A tyrosine in a loop of profilin from Selaginella moellendorffii offers a binder both an aromatic ring to lean on and a hydroxyl for hydrogen bonding. Beside it lie an aspartate and a stretch of largely nonpolar strand and helix surface.

Target sequence: MGDRATLHRLWEKWALPFISVSGDKPLTGAALINVSADRPSRFYTLIVEQEVLSFKPSGMRPMMEAIRNNSLHTDYFYIGPDKYLVTAILENVYCARCVNARNLSGCGVIISRHAPFIIIATYEGAVCEACKAAEVVESFLDQLSQAVA

Starting minibinder, 80 residues: MRRPKKVTMNIDKAQSEKEFLLIAEAIYFWYKMGTDIIIITSNIDAEDFFSKQRAFRFFDSEITKNSDGRYTLILRRKKN

This is the structural model for those sequences.
Amino acid sequence: MGDRATLHRLWEKWALPFISVSGDKPLTGAALINVSADRPSRFYTLIVEQEVLSFKPSGMRPMMEAIRNNSLHTDYFYIGPDKYLVTAILENVYCARCVNARNLSGCGVIISRHAPFIIIATYEGAVCEACKAAEVVESFLDQLSQAVA
Amino acid sequence: MRRPKKVTMNIDKAQSEKEFLLIAEAIYFWYKMGTDIIIITSNIDAEDFFSKQRAFRFFDSEITKNSDGRYTLILRRKKN
Repeated sequence: MGDRATLHRLWEKWALPFISVSGDKPLTGAALINVSADRPSRFYTLIVEQEVLSFKPSGMRPMMEAIRNNSLHTDYFYIGPDKYLVTAILENVYCARCVNARNLSGCGVIISRHAPFIIIATYEGAVCEACKAAEVVESFLDQLSQAVA
Repeated sequence: MRRPKKVTMNIDKAQSEKEFLLIAEAIYFWYKMGTDIIIITSNIDAEDFFSKQRAFRFFDSEITKNSDGRYTLILRRKKN
């Protein structure tokens, strides 16, 4: 498992340049989370967080538990004020769309697991913007895999 | 993310037309990823709604009623 300094360097190079709250980049926010089993309980470590993903502890814990239990799709979940509905489940990925988006184009989130890490990445816009967001997430995870191998 | 051959959507929580439109957007996303889709729902109206959506044009579709009363809708990507 890479050290924190290495994880931060990867983030600065392969994630941060693609994040902007103004929506002119593929992502509007993202977080990298470690869910390593060496913790005393079901806690997780937030390694990096960018933009609108500032969680309240009570909001983040239910979501993280649902992710661990492979049950995120069974109910709505929240990231900050935004309410999400899972619209697709893949082996290591949840895709969800915001059901209370204020703009007509909407927004979404991609939650990808690459043990022991979870990346949460938000994007603004319609389905075509999800493809761009997914490519950034995929590229980051490829870099993460190479660095920790 | 990897390009899965199939993706599953459990849509029992979706209840409004707006929520079903969000699911339809997701179906189009998976079309662009080259993926077949399996939809599981207890809501019979969901099948009628989705069958009328533009996204269904990209798939050959089949629906079956399961023994538990749910419906399985299989969307297979049409050949180019």

In the starting design, the binder's first strand runs along a target strand, with a backbone hydrogen bond from binder Thr8 to target Ile89. Lys13, in the following binder loop, forms a salt bridge with target Asp75. The binder's first helix sets Glu19 against target Tyr76, Glu25 against target Arg97, and Phe29 and Trp30 against nonpolar surface.

All structures and outcomes here are computed predictions, and none is a laboratory measurement. Each variant is compared with the reference, the best design so far.

## Variant 1: Glu19→Leu

Glu19→Leu reduces predicted binding. The glutamate, on the binder's first helix, lies against target Tyr76 and hydrogen bonds to it. Leucine has similar bulk but no polar group, and the variant cannot be placed on the target with confidence. Loss of the hydrogen bond is a plausible cause, and Glu19 stays.

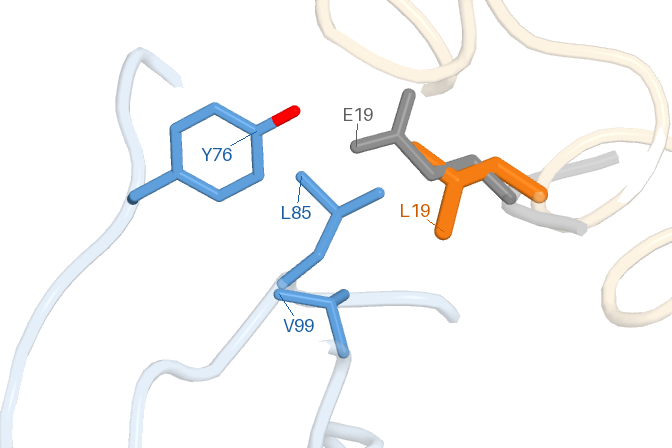
Glu19→Leu, with the old side chain in gray, the new one in orange, and target Tyr76, Leu85 and Val99 in blue. In every panel, a dashed line is a polar contact in that particular model; a bond that most other predictions lack is treated as absent in the text.

## Variant 2: Lys18→Gln

Lys18→Gln leaves predicted binding essentially unchanged. This lysine on the binder helix only grazes target Val99 and Ala101, and glutamine makes no lasting contact, so there seems to be little to lose. The starting design remains the reference.

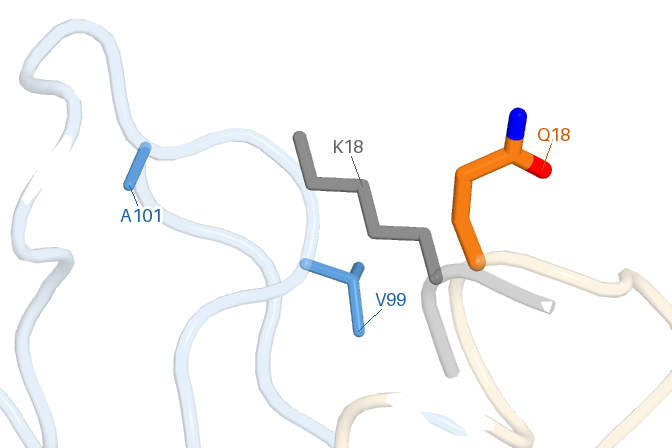
Lys18→Gln beside target Val99 and Ala101.

## Variant 3: Phe29→Gln

Phe29→Gln is predicted to be harmless. Glutamine rests on the same target helix residues as the ring, Val127 and Cys131, although binder Glu25 loses its salt bridge to target Arg97. Neither the ring nor that bridge appears essential, but the mutation offers no advantage and is not kept.

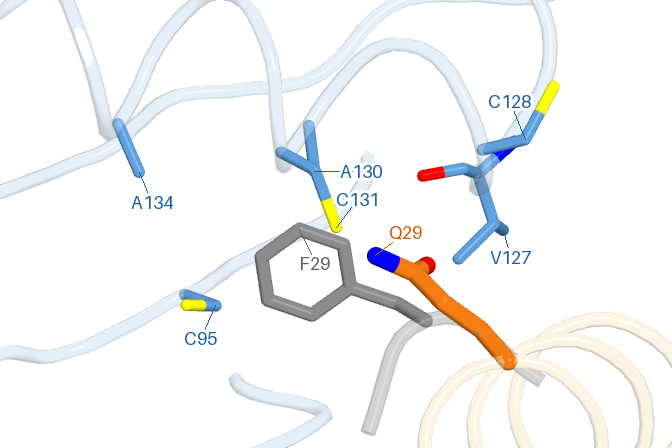
Phe29→Gln with target Val127, Cys128, Cys131 and their neighbors.

## Variant 4: Phe29→Gly

With Phe29→Gly, the modelled interaction is about as strong as before. Glycine has no side chain to cover target Val127 and Cys131, and only brushes the valine. A contact that looks substantial may thus contribute little overall. The reference keeps Phe29.

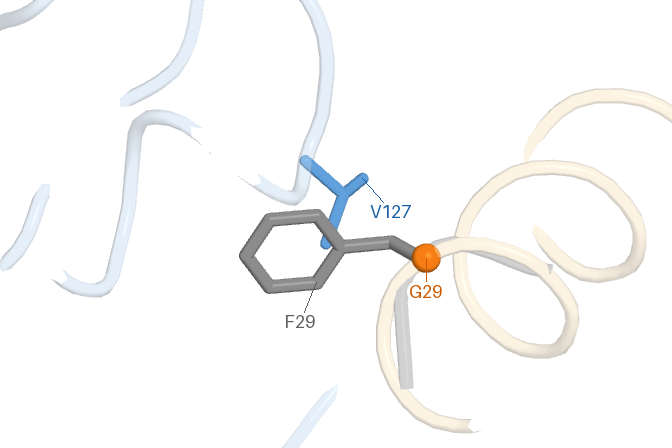
Phe29→Gly near target Val127, with the old binder superimposed on the new pose.

## Variant 5: Leu22→Trp

Leu22→Trp is predicted to destabilize the complex. Leucine reaches from the binder helix to target Arg97 and Val99, whereas the tryptophan variant has no reliable docked arrangement. The indole may be too large for the space, though no new contacts are available to confirm this. Leu22 is retained.

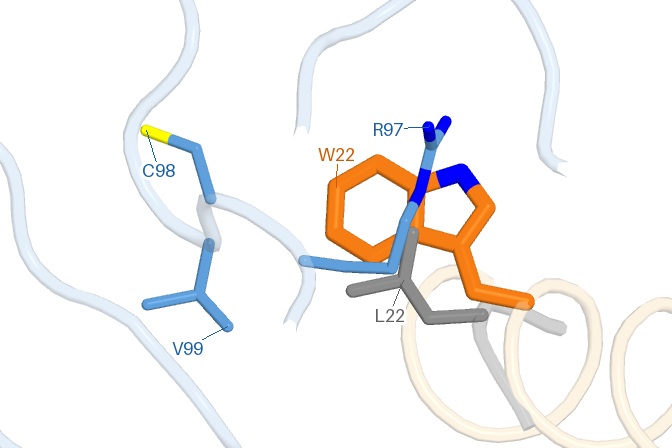
Leu22→Trp with target Arg97, Cys98 and Val99.

## Variant 6: Asn10→Phe

Asn10→Phe improves predicted binding. On the binder's first strand, asparagine lies against target His73. Phenylalanine keeps that contact and also reaches target Ile89, probably burying nonpolar surface beside the backbone pairing of the two strands.

Elsewhere, binder Glu25 loses its salt bridge to target Arg97 and its packing against target Val127, a cost that the new ring apparently outweighs. This variant becomes the reference.

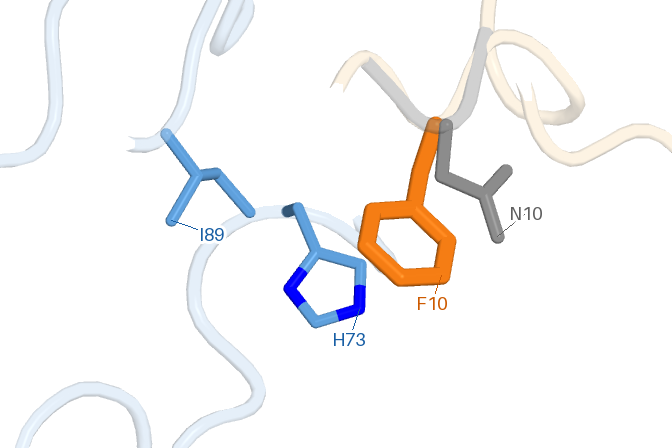
Asn10→Phe beside target His73 and Ile89.

## Variant 7: Glu19→Arg

Glu19→Arg brings a large predicted loss. In the new reference, the glutamate hydrogen bonds to target Tyr76 and fits among that ring, Leu85 and Val99. With arginine, the binder's placement becomes uncertain. Arginine is longer, oppositely charged and unsuited to accepting a hydrogen bond from tyrosine, any of which could matter. The mutation is discarded.

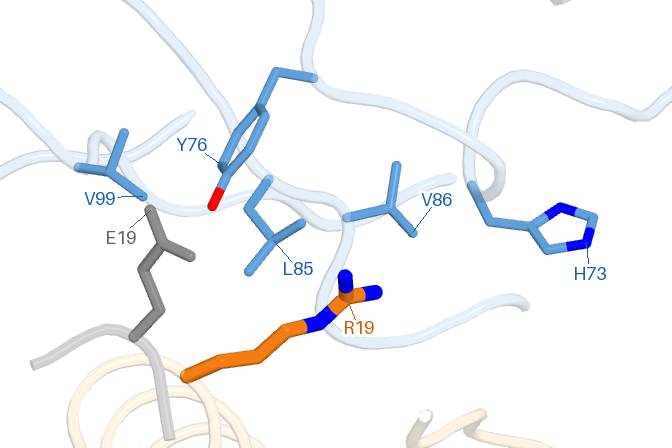
Glu19→Arg among target residues including Tyr76, Leu85 and Val99.

## Variant 8: Lys13→His

Lys13→His makes the modelled interaction much weaker. The binder's loop lysine touches target Asp75, Tyr76 and Leu85 and pairs its charge with Asp75. Histidine keeps the backbone hydrogen bond to Tyr76 and adds a bond to the backbone of target Thr74, but loses the salt bridge. Both it and binder Glu19 also lose contact with Leu85.

A shorter, mostly neutral side chain seems a poor substitute beside the aspartate, and Lys13 stays.

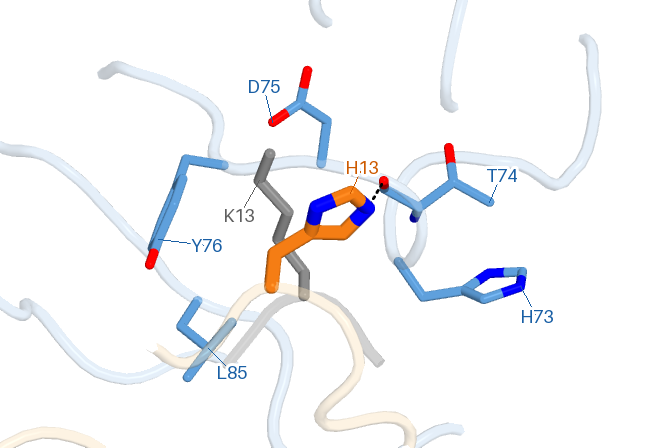
Lys13→His with target His73, Thr74, Asp75, Tyr76 and Leu85.

## Variant 9: Ala26→Glu

Ala26→Glu is predicted to be harmful. Alanine on the binder helix scarcely reaches target Thr87, while glutamate hydrogen bonds to it and lies against both it and target Val127. Binder Met9 also gains contact with target Ala88.

These added contacts do not explain the result. One possibility is that stripping water from the carboxylate costs more than the hydrogen bond repays. The reference keeps alanine.

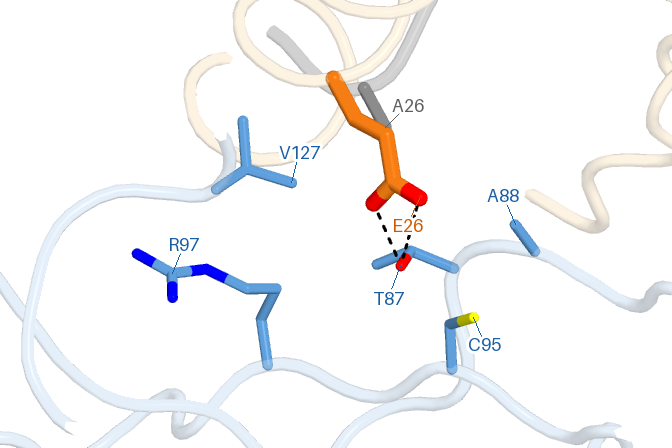
Ala26→Glu with target Thr87, Val127 and surrounding residues.

## Variant 10: Ala14→Met

Ala14→Met sharply reduces predicted binding. The alanine sits in the binder loop, just touching target Leu85, and the methionine variant yields no dependable pose. There may be too little room for a long side chain, or the loop may change shape. Ala14 is retained.

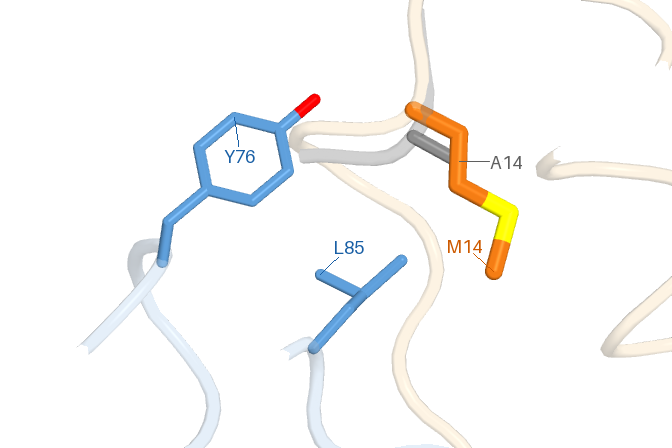
Ala14→Met near target Tyr76 and Leu85.

## Variant 11: Lys13→Asn

Lys13→Asn gives a predicted loss. Asparagine hydrogen bonds to the backbone of target His73 and Thr74 and preserves the backbone bond to Tyr76, but cannot form the salt bridge with Asp75. Farther away, binder Phe29 and Trp30 pick up target Ala130 and Cys95, respectively, while binder Val7 leaves target Ala88.

As with histidine, extra hydrogen bonds appear not to replace lysine's charge and reach. The reference stands.

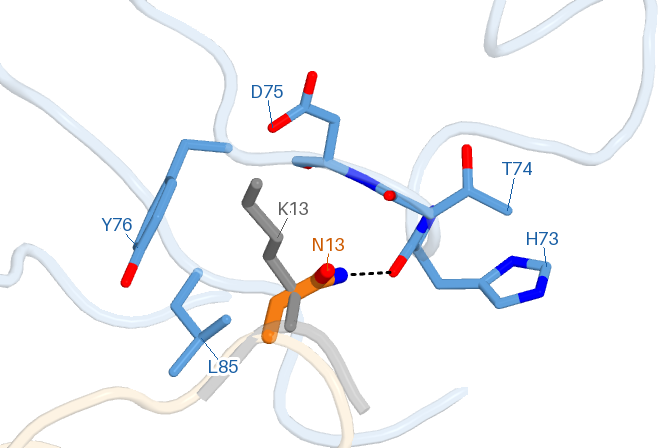
Lys13→Asn alongside target His73 through Tyr76 and Leu85.

## Variant 12: Lys18→Glu

Lys18→Glu has no clear effect on predicted binding. In the current reference, the lysine hydrogen bonds to the backbone of target Val99, whereas glutamate finds no stable partner. Tolerance of both glutamine and a reversed charge suggests a peripheral position. The mutation is not carried forward.

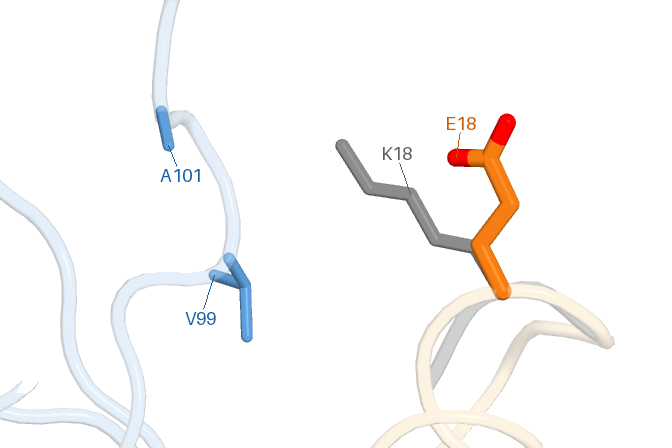
Lys18→Glu near target Val99 and Ala101.

## Variant 13: Glu25→Thr

Glu25→Thr is predicted to destabilize the complex greatly. Both side chains only skim target Val127, and the salt bridge to target Arg97 is already absent from the reference. Binder Met9, Lys13 and Ile23 gain contacts with target Ala88, Thr74 and Leu85, respectively, while binder Val7 loses Ala88.

These shifts give no clear reason for so large an effect. Threonine branches close to the backbone and favors helices less than glutamate does, so it may disturb the binder helix itself. Glu25 stays.

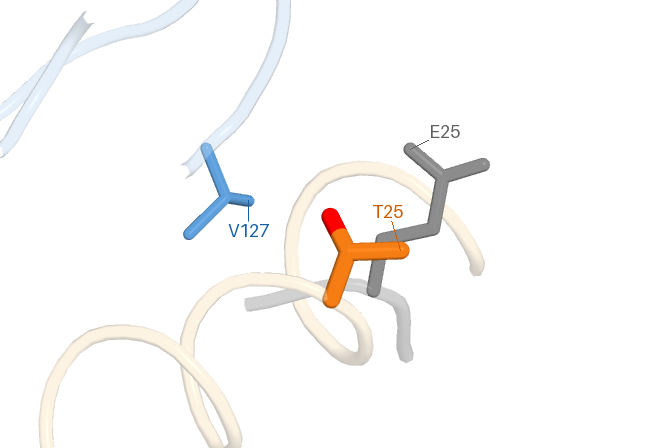
Glu25→Thr next to target Val127.

## Variant 14: Ile23→Phe

Ile23→Phe produces a large predicted gain. Although the isoleucine meets target Thr87 in the starting design, it has no consistent contact in the reference. Phenylalanine extends from the binder helix across target Leu85, Val86 and Thr87. Binder Trp30 also gains target Cys95, while binder Glu19 gives up Leu85.

The longer, flat side chain probably fills a gap between helix and strand. This variant, carrying Phe10 and Phe23, becomes the reference.

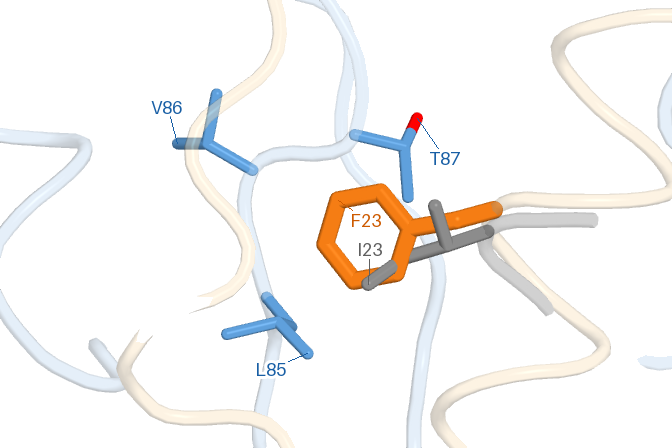
Ile23→Phe with target Leu85, Val86 and Thr87.

## Variant 15: Glu19→Asp

Glu19→Asp weakens the modelled interaction. Aspartate keeps the charge and the hydrogen bond to target Tyr76, but touches target Leu85 in place of Val99. Binder Lys18 and Leu22 now engage Val99, while binder Met1 and Trp30 lose target Cys95 and binder Val7 loses target Ala88.

Holding the tyrosine with a shorter side chain may shift the binder at the expense of distant packing. Glutamate is retained.

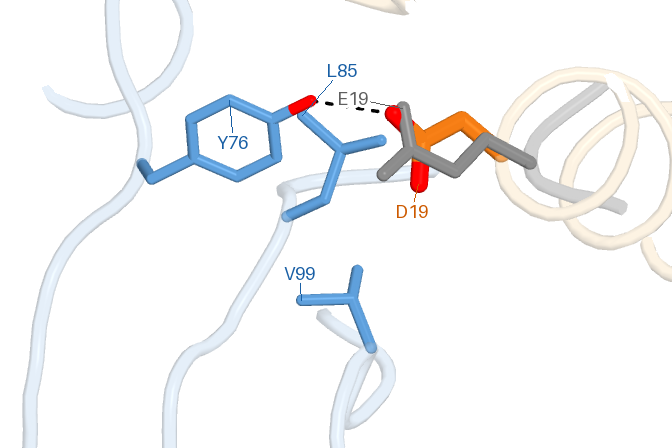
Glu19→Asp beside target Tyr76, Leu85 and Val99.

## Variant 16: Phe23→Leu

Phe23→Leu is predicted to be very harmful. Leucine still touches target Thr87 but no longer covers Leu85 or Val86. Since isoleucine also falls well short of phenylalanine, nonpolar character alone seems insufficient, and the ring's size and shape probably matter. Phe23 stays.

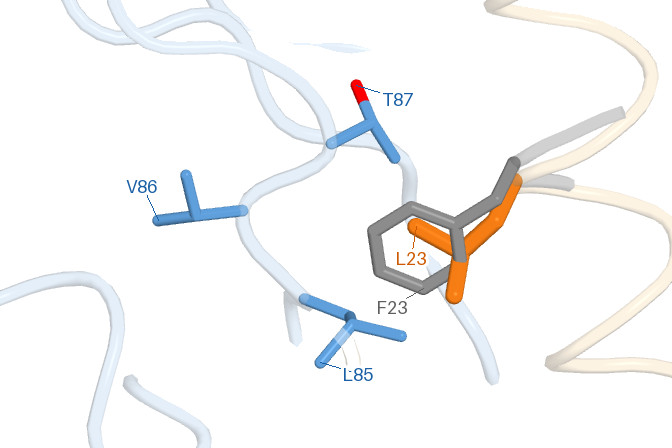
Phe23→Leu alongside target Leu85, Val86 and Thr87.

## What this target wants from a binder

The best design overall is Asn10→Phe + Ile23→Phe, with a confidently modelled interface and predicted binding much improved over the start.

Final sequence: MRRPKKVTMFIDKAQSEKEFLLFAEAIYFWYKMGTDIIIITSNIDAEDFFSKQRAFRFFDSEITKNSDGRYTLILRRKKN

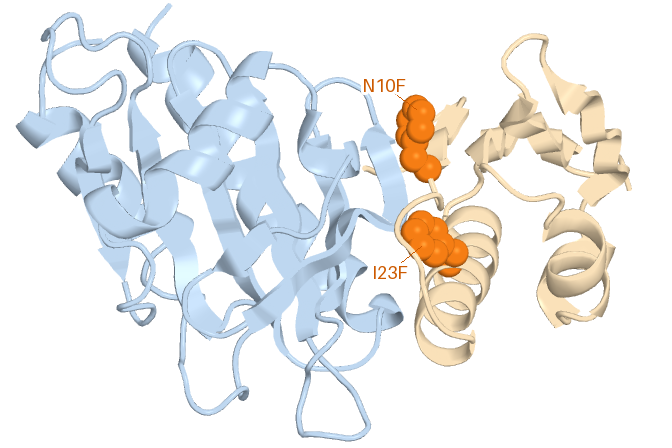
The whole final complex, with the target in pale blue, the binder in pale orange, and binder Phe10 and Phe23 as orange spheres.

The predictions favor a binder that pairs its strand with the target's at Ile89 and covers the adjoining surface with aromatic rings. Binder Phe23 spans target Leu85 to Thr87, and binder Phe10 covers target His73 and Ile89. Binder Pro4, Val7 and Trp30 add nonpolar packing around target Leu90, though no variant tests them.

Around target Asp75 and Tyr76, the predictions favor both charge and reach: lysine at binder position 13 for the salt bridge, and glutamate at 19 for the hydrogen bond. Even aspartate at 19 is a predicted loss.

The binder changes to avoid, by the same predictions, are added bulk at Ala14 or Leu22, a smaller aliphatic residue at 23, threonine at 25 and glutamate at 26. Positions 18 and 29 tolerate the replacements tried. Extra contacts alone do not ensure a predicted gain, which comes here only when a ring reaches more of the target's strand surface.